Binder design against the DUF1542 domain-containing protein of Clostridium senegalense

Target sequence: MAKKNAKQNVKNSINQLENVKNSIDSAANTVESNSTKAQLQNELNSVQNSLSNAKSIENKIQADDAKKNKSNSFQ

Starting binder sequence: SESLTEAMLELLNALNEYVAENGIDDDEIDVDALPDSVAERFRRFARAAFRTGLSEKQAFKLFKNSFSNMPFKISKRSLKRFLKRVAAD

Structure prediction before any mutation:
């Protein structure tokens, strides 16, 4: 279903962004050039913004799923 | 111009699709044996890394750290040769 596919896509994106973030962070700790380190720090900021957006979307999807599950009625 | 972050994500996606379609045996993958569409993503990664200011050795280490947990292995020799070729362009 489209909603289930969207949840999986967001989860996959978060995992990929975490891998990219960790790798760029490692590179920033290795390089000696201050200008290259600054460019890598700019990339980390971009990845962090994308992570925050993706996690916000994931939280909304999880909250929507929780509402659906809690709509059970014993009436 | 494509950012380093974008180039890395696109390369990851291309490699995952390649594995899903072709499977992986125990042999190391030669970068020069990959289909043109995947090879283009490697080139874009290399160019983005160099544009950011990374050396060939730093770009190699960035790739290794990004993809060390993949279910396949890229031949280190072929990747070093590839990065040197792109750097000479």
């Amino acid at each position: 279903m489209a909603k289930k596919n969207a949840k999986q896509n967001v989860k996959n994106s978060i995992n990929q962004l975490e891998n990219v973030k960790n790798s760029i962070d490692s590179a920033a700790n290795t390089v000696e050039s201050n200008s290259t380190k600054a460019q890598l720090q700019n990339e980390l900021n971009s990845v962090q913004n994308s992570l925050s957006n993706a996690k916000s979307i994931e939280n909304k999807i999880q909250a929507d799923d929780a509402k659906k599950n809690k709509s059970n009625s014993f009436q | 111009s494509e950012s380093l972050t974008e180039a890395m994500l696109e390369l990851l996606n291309a490699l995952n699709e390649y594995v899903a379609e072709n499977g992986i045996d125990d042999d190391e993958i030669d970068v020069d044996a990959l289909p043109d569409s995947v090879a283009e993503r490697f080139r874009r990664f290399a160019r983005a890394a160099f544009r950011t200011g990374l050396s060939e050795k730093q770009a190699f280490k960035l790739f290794k750290n990004s993809f060390s947990n993949m279910p396949f292995k890229i031949s280190k020799r072929s990747l070093k040769r590839f990065l040197k070729r792109v750097a000479a362009d």

None of these binders has been made or tested, so every structure and binding effect is a computed prediction.

1. If the T5G variant were made, in the binder's first helix, would it lose grip on the target? Prediction: Yes, its grip would loosen greatly. Binder T5 hydrogen-bonds to target E43 and rests against target V47. Glycine only grazes them, and a new contact between binder M70 and target Q16 does not compensate. Losing threonine's hydroxyl and methyl groups probably removes an anchor. The starting design remains the running best.

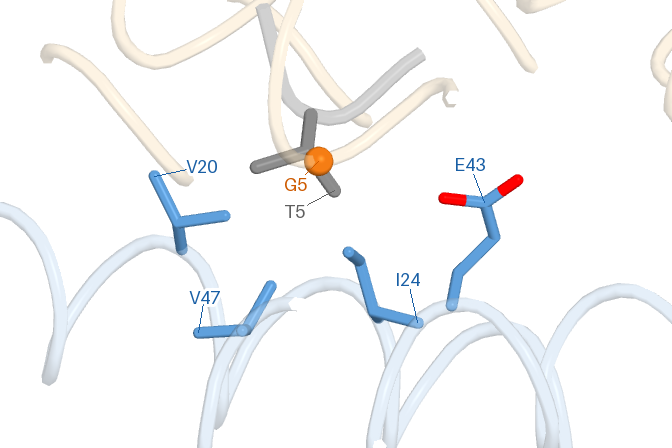
T5G near target V20, I24, E43 and V47, with the old side chain gray, the new one orange and target residues blue, as in all close-ups. Throughout, dashed lines are the polar contacts of just the one model drawn; some don't hold up in repeat predictions, and the text doesn't count them.

2. Is the L4I variant, also in the first helix, worse at binding than the running best? Prediction: Yes, it is worse. Binder L4 lies against target E43, whereas isoleucine meets target I24 and bonds to E43 through its backbone. Binder T52 gains target Q39, but binder M8 loses I24. The differently branched side chain may disturb its neighbor's fit, and L4 stays.

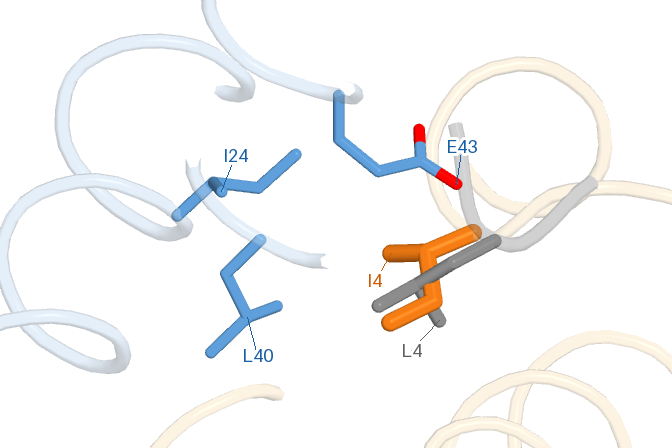
L4I beside target I24, L40 and E43.

3. How should the L54F variant, in a binder loop, be ranked against the running best? Prediction: Far below it. Leucine lightly brushes target V31, T36 and L40, while phenylalanine yields no reliable model of the complex. The rigid ring may be too bulky for this spot. L54 is retained.

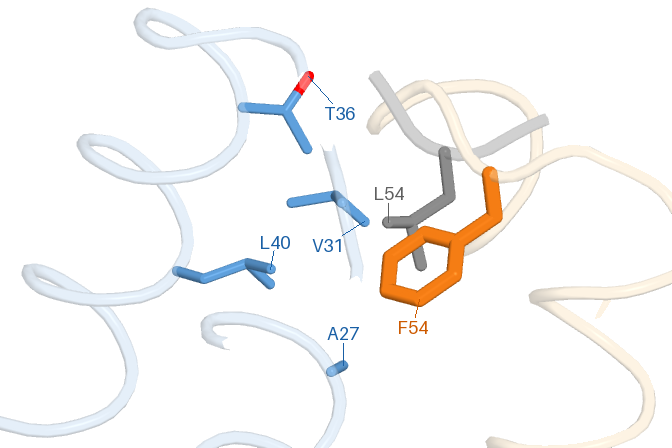
L54F with target A27, V31, T36 and L40.

4. Is the N65S variant, in the binder's third helix, a stronger binder than the running best? Prediction: No, about equivalent. Asparagine sits against target S23. Serine keeps that contact and adds hydrogen bonds to S23, but exposed polar groups can also bond with water, which may explain the lack of gain. The replacement is not adopted.

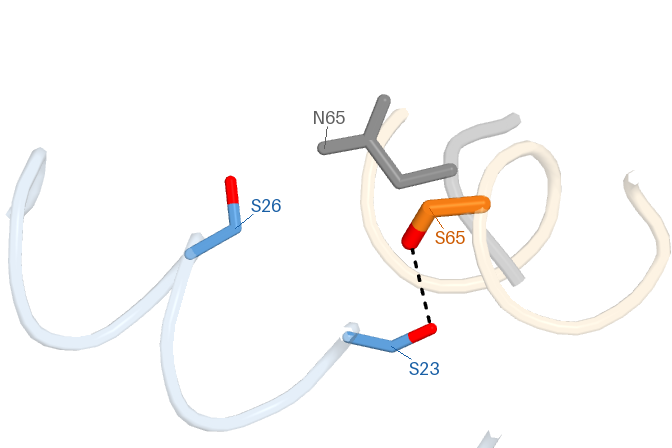
N65S next to target S23 and S26.

5. Would the G53R replacement, in a binder loop, cost the design grip on the target? Prediction: Yes, a great deal. Glycine makes only glancing contact with target T36, and with arginine the complex cannot be modelled confidently. The loop may lack room for a side chain or need a backbone bend that glycine adopts most easily. G53 stays.

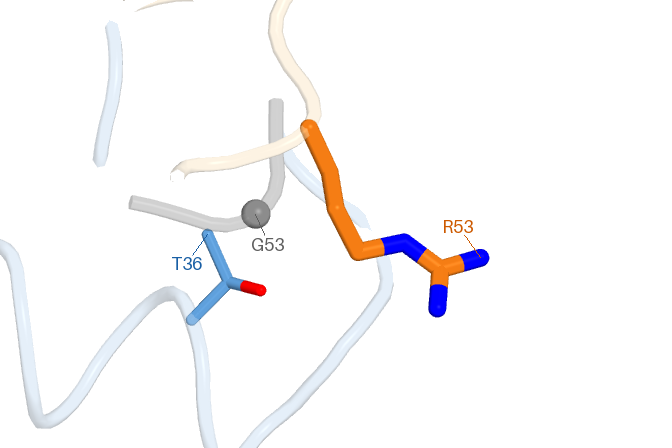
G53R and target T36.

6. Is the variant combining T5V and T52S, in the binder's first and second helices, worse at binding than the running best? Prediction: Yes, much worse. No dependable bound arrangement emerges. Valine lacks the hydroxyl that binder T5 offers target E43, and serine lacks a methyl group that may help binder T52 sit against target L40. Either loss could matter, and both threonines are kept.

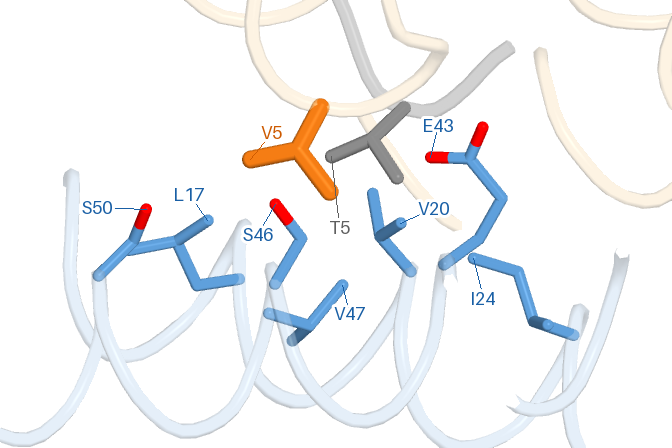
T5V amid target L17, V20, I24, E43, S46, V47 and S50.

7. Where should the G53S variant, in the binder's loop, rank against the running best? Prediction: Far below it. The faint contact with target T36 gives way to an uncertain complex. Since small serine fares as poorly as arginine, the likely requirement is glycine itself, for its flexibility or its lack of a side chain. The running best is unchanged.

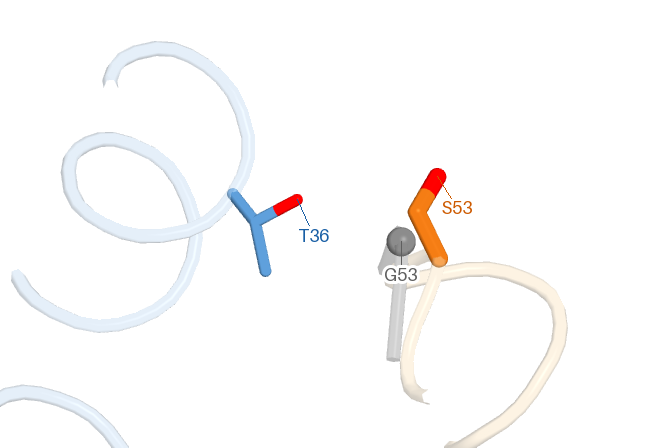
G53S close to target T36.

8. Is the S3A variant, just before the binder's first helix, a stronger binder than the running best? Prediction: No, weaker. Serine and alanine both merely skim target E43, so the contacts do not explain the drop. Serine often caps the start of a helix with its hydroxyl, a role alanine cannot fill. S3 remains.

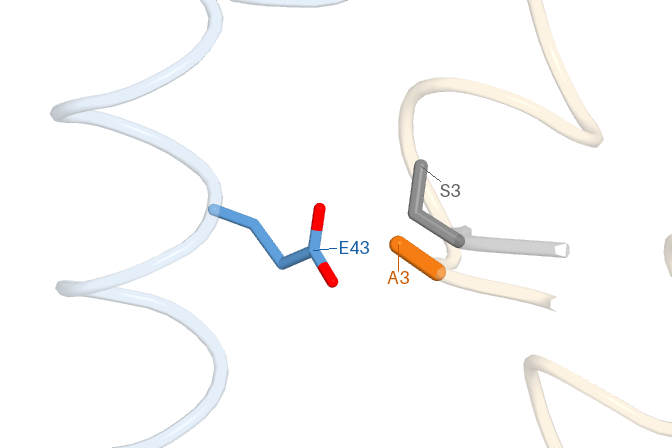
S3A near target E43.

9. If the S3P variant were made, at the same binder position, would it lose grip? Prediction: Yes, its grip would loosen. Proline is as marginal a contact for target E43 as serine, although binder T52 now reaches target Q39. Proline also lacks a hydroxyl, which fits the capping idea without proving it. The replacement is dropped.

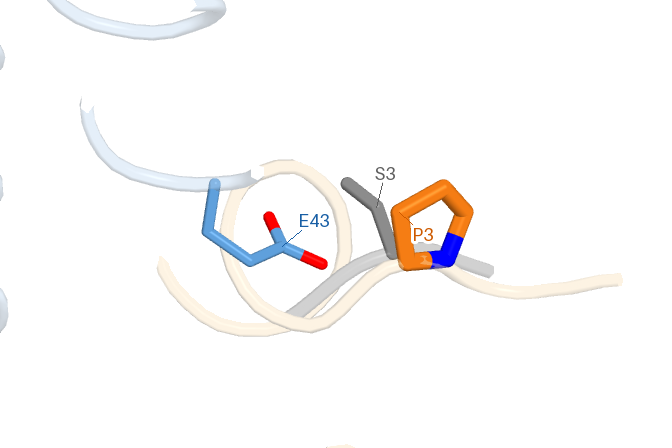
S3P beside target E43.

10. Is the variant combining N13L and S66Y, in the binder's first and third helices, worse at binding than the running best? Prediction: No, it is roughly equivalent. Binder position 13 has no lasting target contact with either residue. At position 66, tyrosine gives up serine's side-chain hydrogen bond to target S23, while its backbone bonds to both target N19 and S23. These changes may offset each other, though neither replacement is isolated. Neither is carried forward.

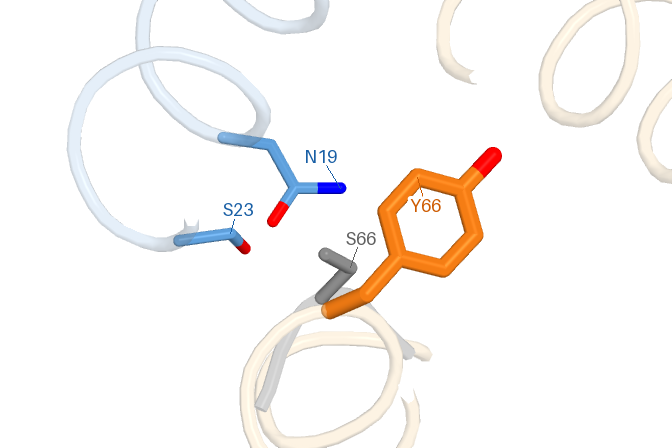
S66Y with target N19 and S23.

11. How should the L62M variant, in the binder's third helix, be ranked against the running best? Prediction: Above it. Methionine lies against target S23 and I24, as leucine does. Elsewhere, binder T52 gains a backbone hydrogen bond to target T36, and binder S66 loses its backbone bond to S23. The flexible, unbranched side chain may let the helices settle more comfortably. This variant becomes the running best.

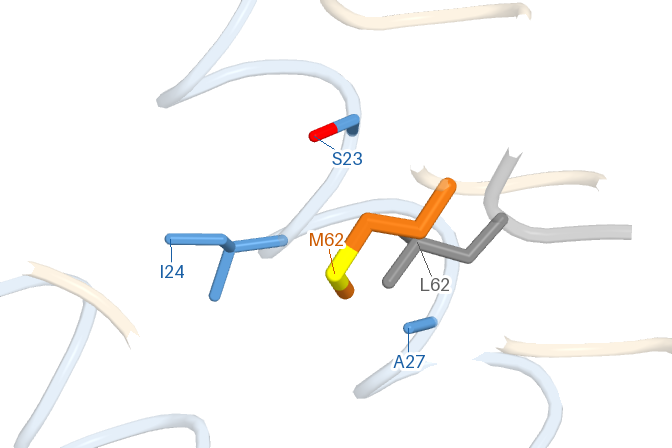
L62M against target S23, I24 and A27.

12. Is the L9Y variant, in the binder's first helix, a stronger binder than the running best? Prediction: No, weaker. Tyrosine preserves leucine's contact with target L17, reaches target Q16 and hydrogen-bonds to target S13. However, binder S66 loses contact with target V20. The larger ring may gain locally at the expense of the fit nearby, so L9 stays in the running best.

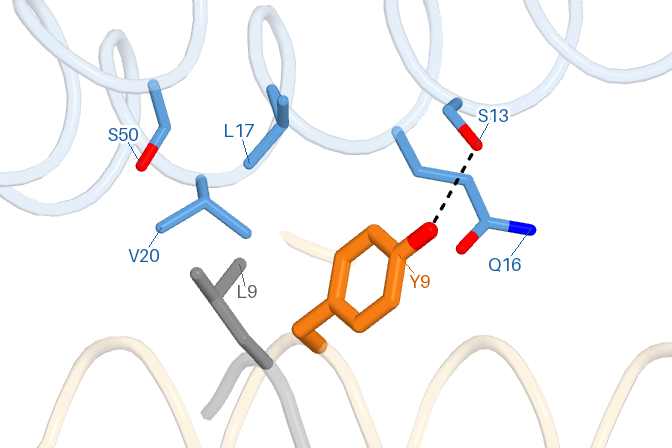
L9Y among target S13, Q16, L17, V20 and S50.

13. Would the S3E and L4A replacements together, at the start of the binder's first helix, loosen its grip? Prediction: Yes, severely. Both original residues lie near target E43, and the variant has no convincing placement on the target. Glutamate may repel E43, while alanine removes most of leucine's contact surface. Their effects cannot be separated, and both are discarded.

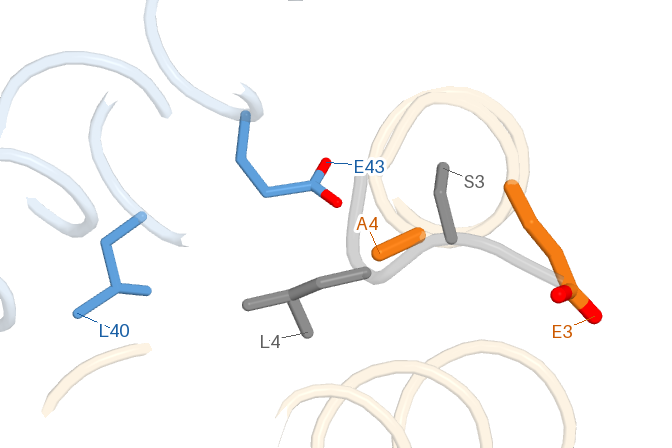
L4A and S3E near target L40 and E43.

14. Is the F82A variant, in the binder's fourth helix, worse at binding than the running best? Prediction: No, it is better. Neither residue makes sustained contact with the target, but binder T52 picks up target Q39. That contact also appears in poorer variants, so it is hardly an explanation. Removing the ring may act indirectly through the binder's fold. F82A joins L62M in the running best.

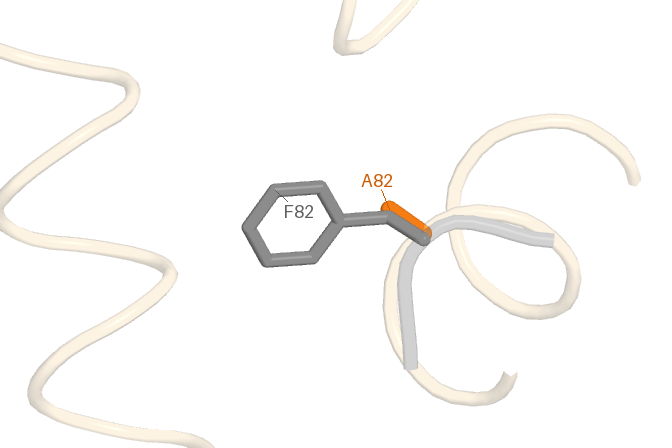
F82A, with no target residue close enough to be drawn.

15. Where should the L12I variant, in the binder's first helix, rank against the running best? Prediction: Far below it. Both side chains touch target Q16. Binder L4 gains a backbone bond to target E43, but binder N16 loses its hydrogen bond to Q16 and binder T52 loses target Q39. Isoleucine branches close to the backbone and may shift the helix, though these changes hardly account for so large a drop. L12 is kept.

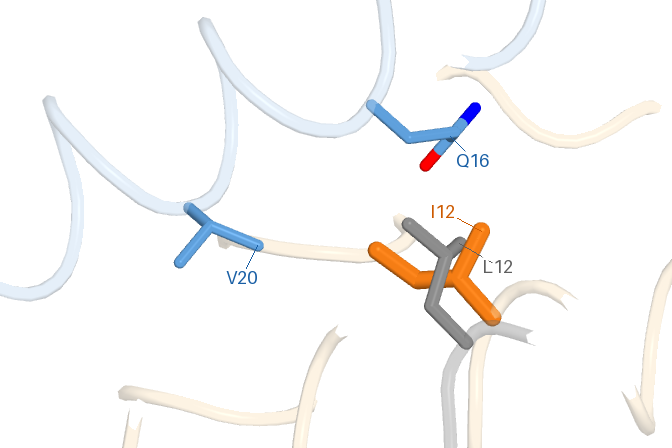
L12I next to target Q16 and V20.

16. Is the variant combining L9Y and S66L, in the binder's first and third helices, a stronger binder than the running best? Prediction: Yes, stronger. Tyrosine extends leucine's contact with target L17 to S13 and Q16 and hydrogen-bonds to S13. L66 trades serine's hydrogen bond to target S23 for a broader fit across N19, V20 and S23. Binder M62 gains a backbone bond to S23, while binder T5 loses target S46, and binder N16 and T52 lose their bonds to target Q16 and T36. Leucine may supply the V20 contact lost with L9Y alone, but S66L is never tried separately and F82A is now present too. Both replacements are carried forward.

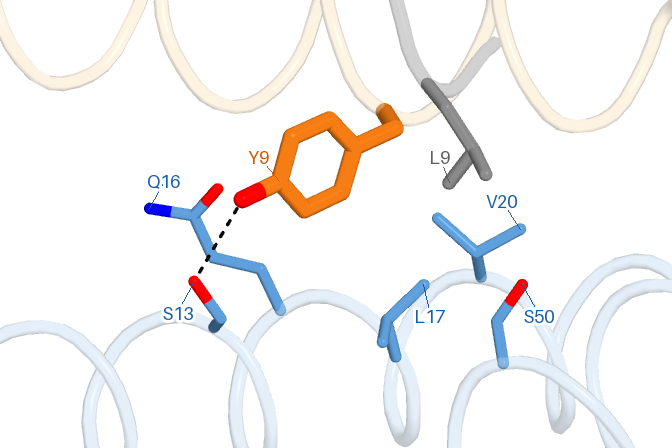
L9Y alongside target S13, Q16, L17, V20 and S50.

17. If N65S were made in the third helix of this running best, would the binder lose grip? Prediction: Yes, its grip would loosen. Serine keeps asparagine's contact with target S23 and adds a hydrogen bond, and binder N16 regains its bond to target Q16. These gains do not explain the decline. The replacement was neutral earlier, so its effect seems to depend on the surrounding sequence, which now includes M62 and L66. N65 stays.

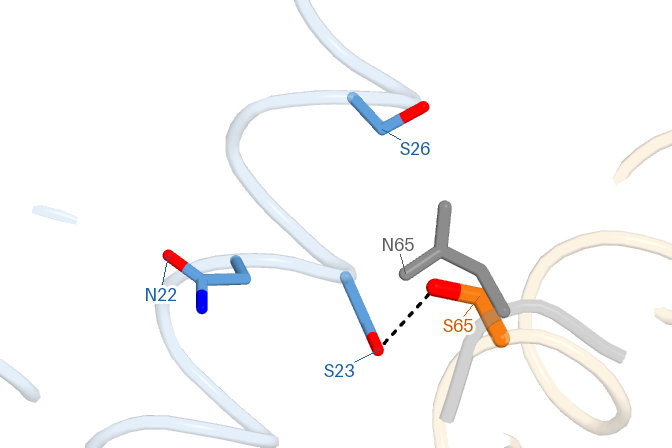
N65S near target N22, S23 and S26.

18. Is the T5I variant, in the binder's first helix, worse at binding than the running best? Prediction: Yes, far worse. Threonine hydrogen-bonds to the side chain and backbone of target E43 and touches target V47, while isoleucine leaves no credible complex. Like glycine and valine, it lacks a hydroxyl, suggesting that a branched, nonpolar side chain is not enough here. T5 is retained.

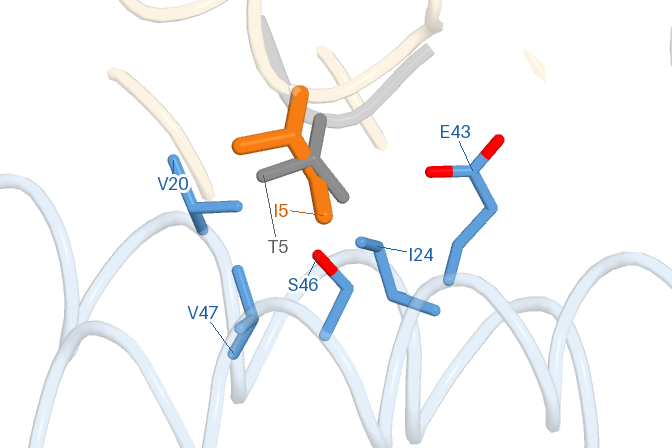
T5I with target V20, I24, E43, S46 and V47.

The best design overall carries L9Y, L62M, S66L and F82A. It is predicted to bind far better than the starting design, with a confidently modelled interface.

Final binder sequence: SESLTEAMYELLNALNEYVAENGIDDDEIDVDALPDSVAERFRRFARAAFRTGLSEKQAFKMFKNLFSNMPFKISKRSLKRALKRVAAD

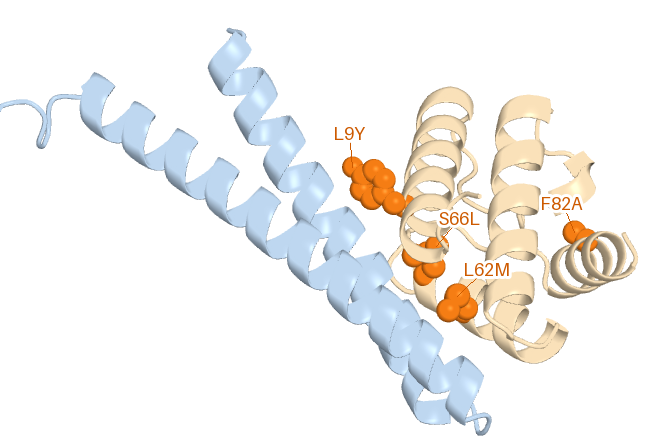
The final complex, with the target pale blue, the binder pale orange and side chains that differ from the start shown as orange spheres.

For this target, the predictions favor a polar anchor beside a mostly nonpolar contact surface. Binder T5 supplies the anchor at target E43, with binder L4 alongside. Binder M8, M62 and L66 cover the target's V20 and I24 patch, while binder L12 meets target Q16, T52 meets L40 and N65 meets S23. Tyrosine at binder position 9 reaches target S13, Q16 and L17, but is favored only in the design that also has L66 and A82.

The predictions also favor keeping serine at binder position 3, glycine at 53 and leucine at 54, despite their slight contacts, and prefer alanine to phenylalanine at 82, away from the interface. They argue against removing the hydroxyl at position 5, substituting isoleucine at 4 or 12, and assuming that an extra hydrogen bond, such as that from serine at 65, will improve binding.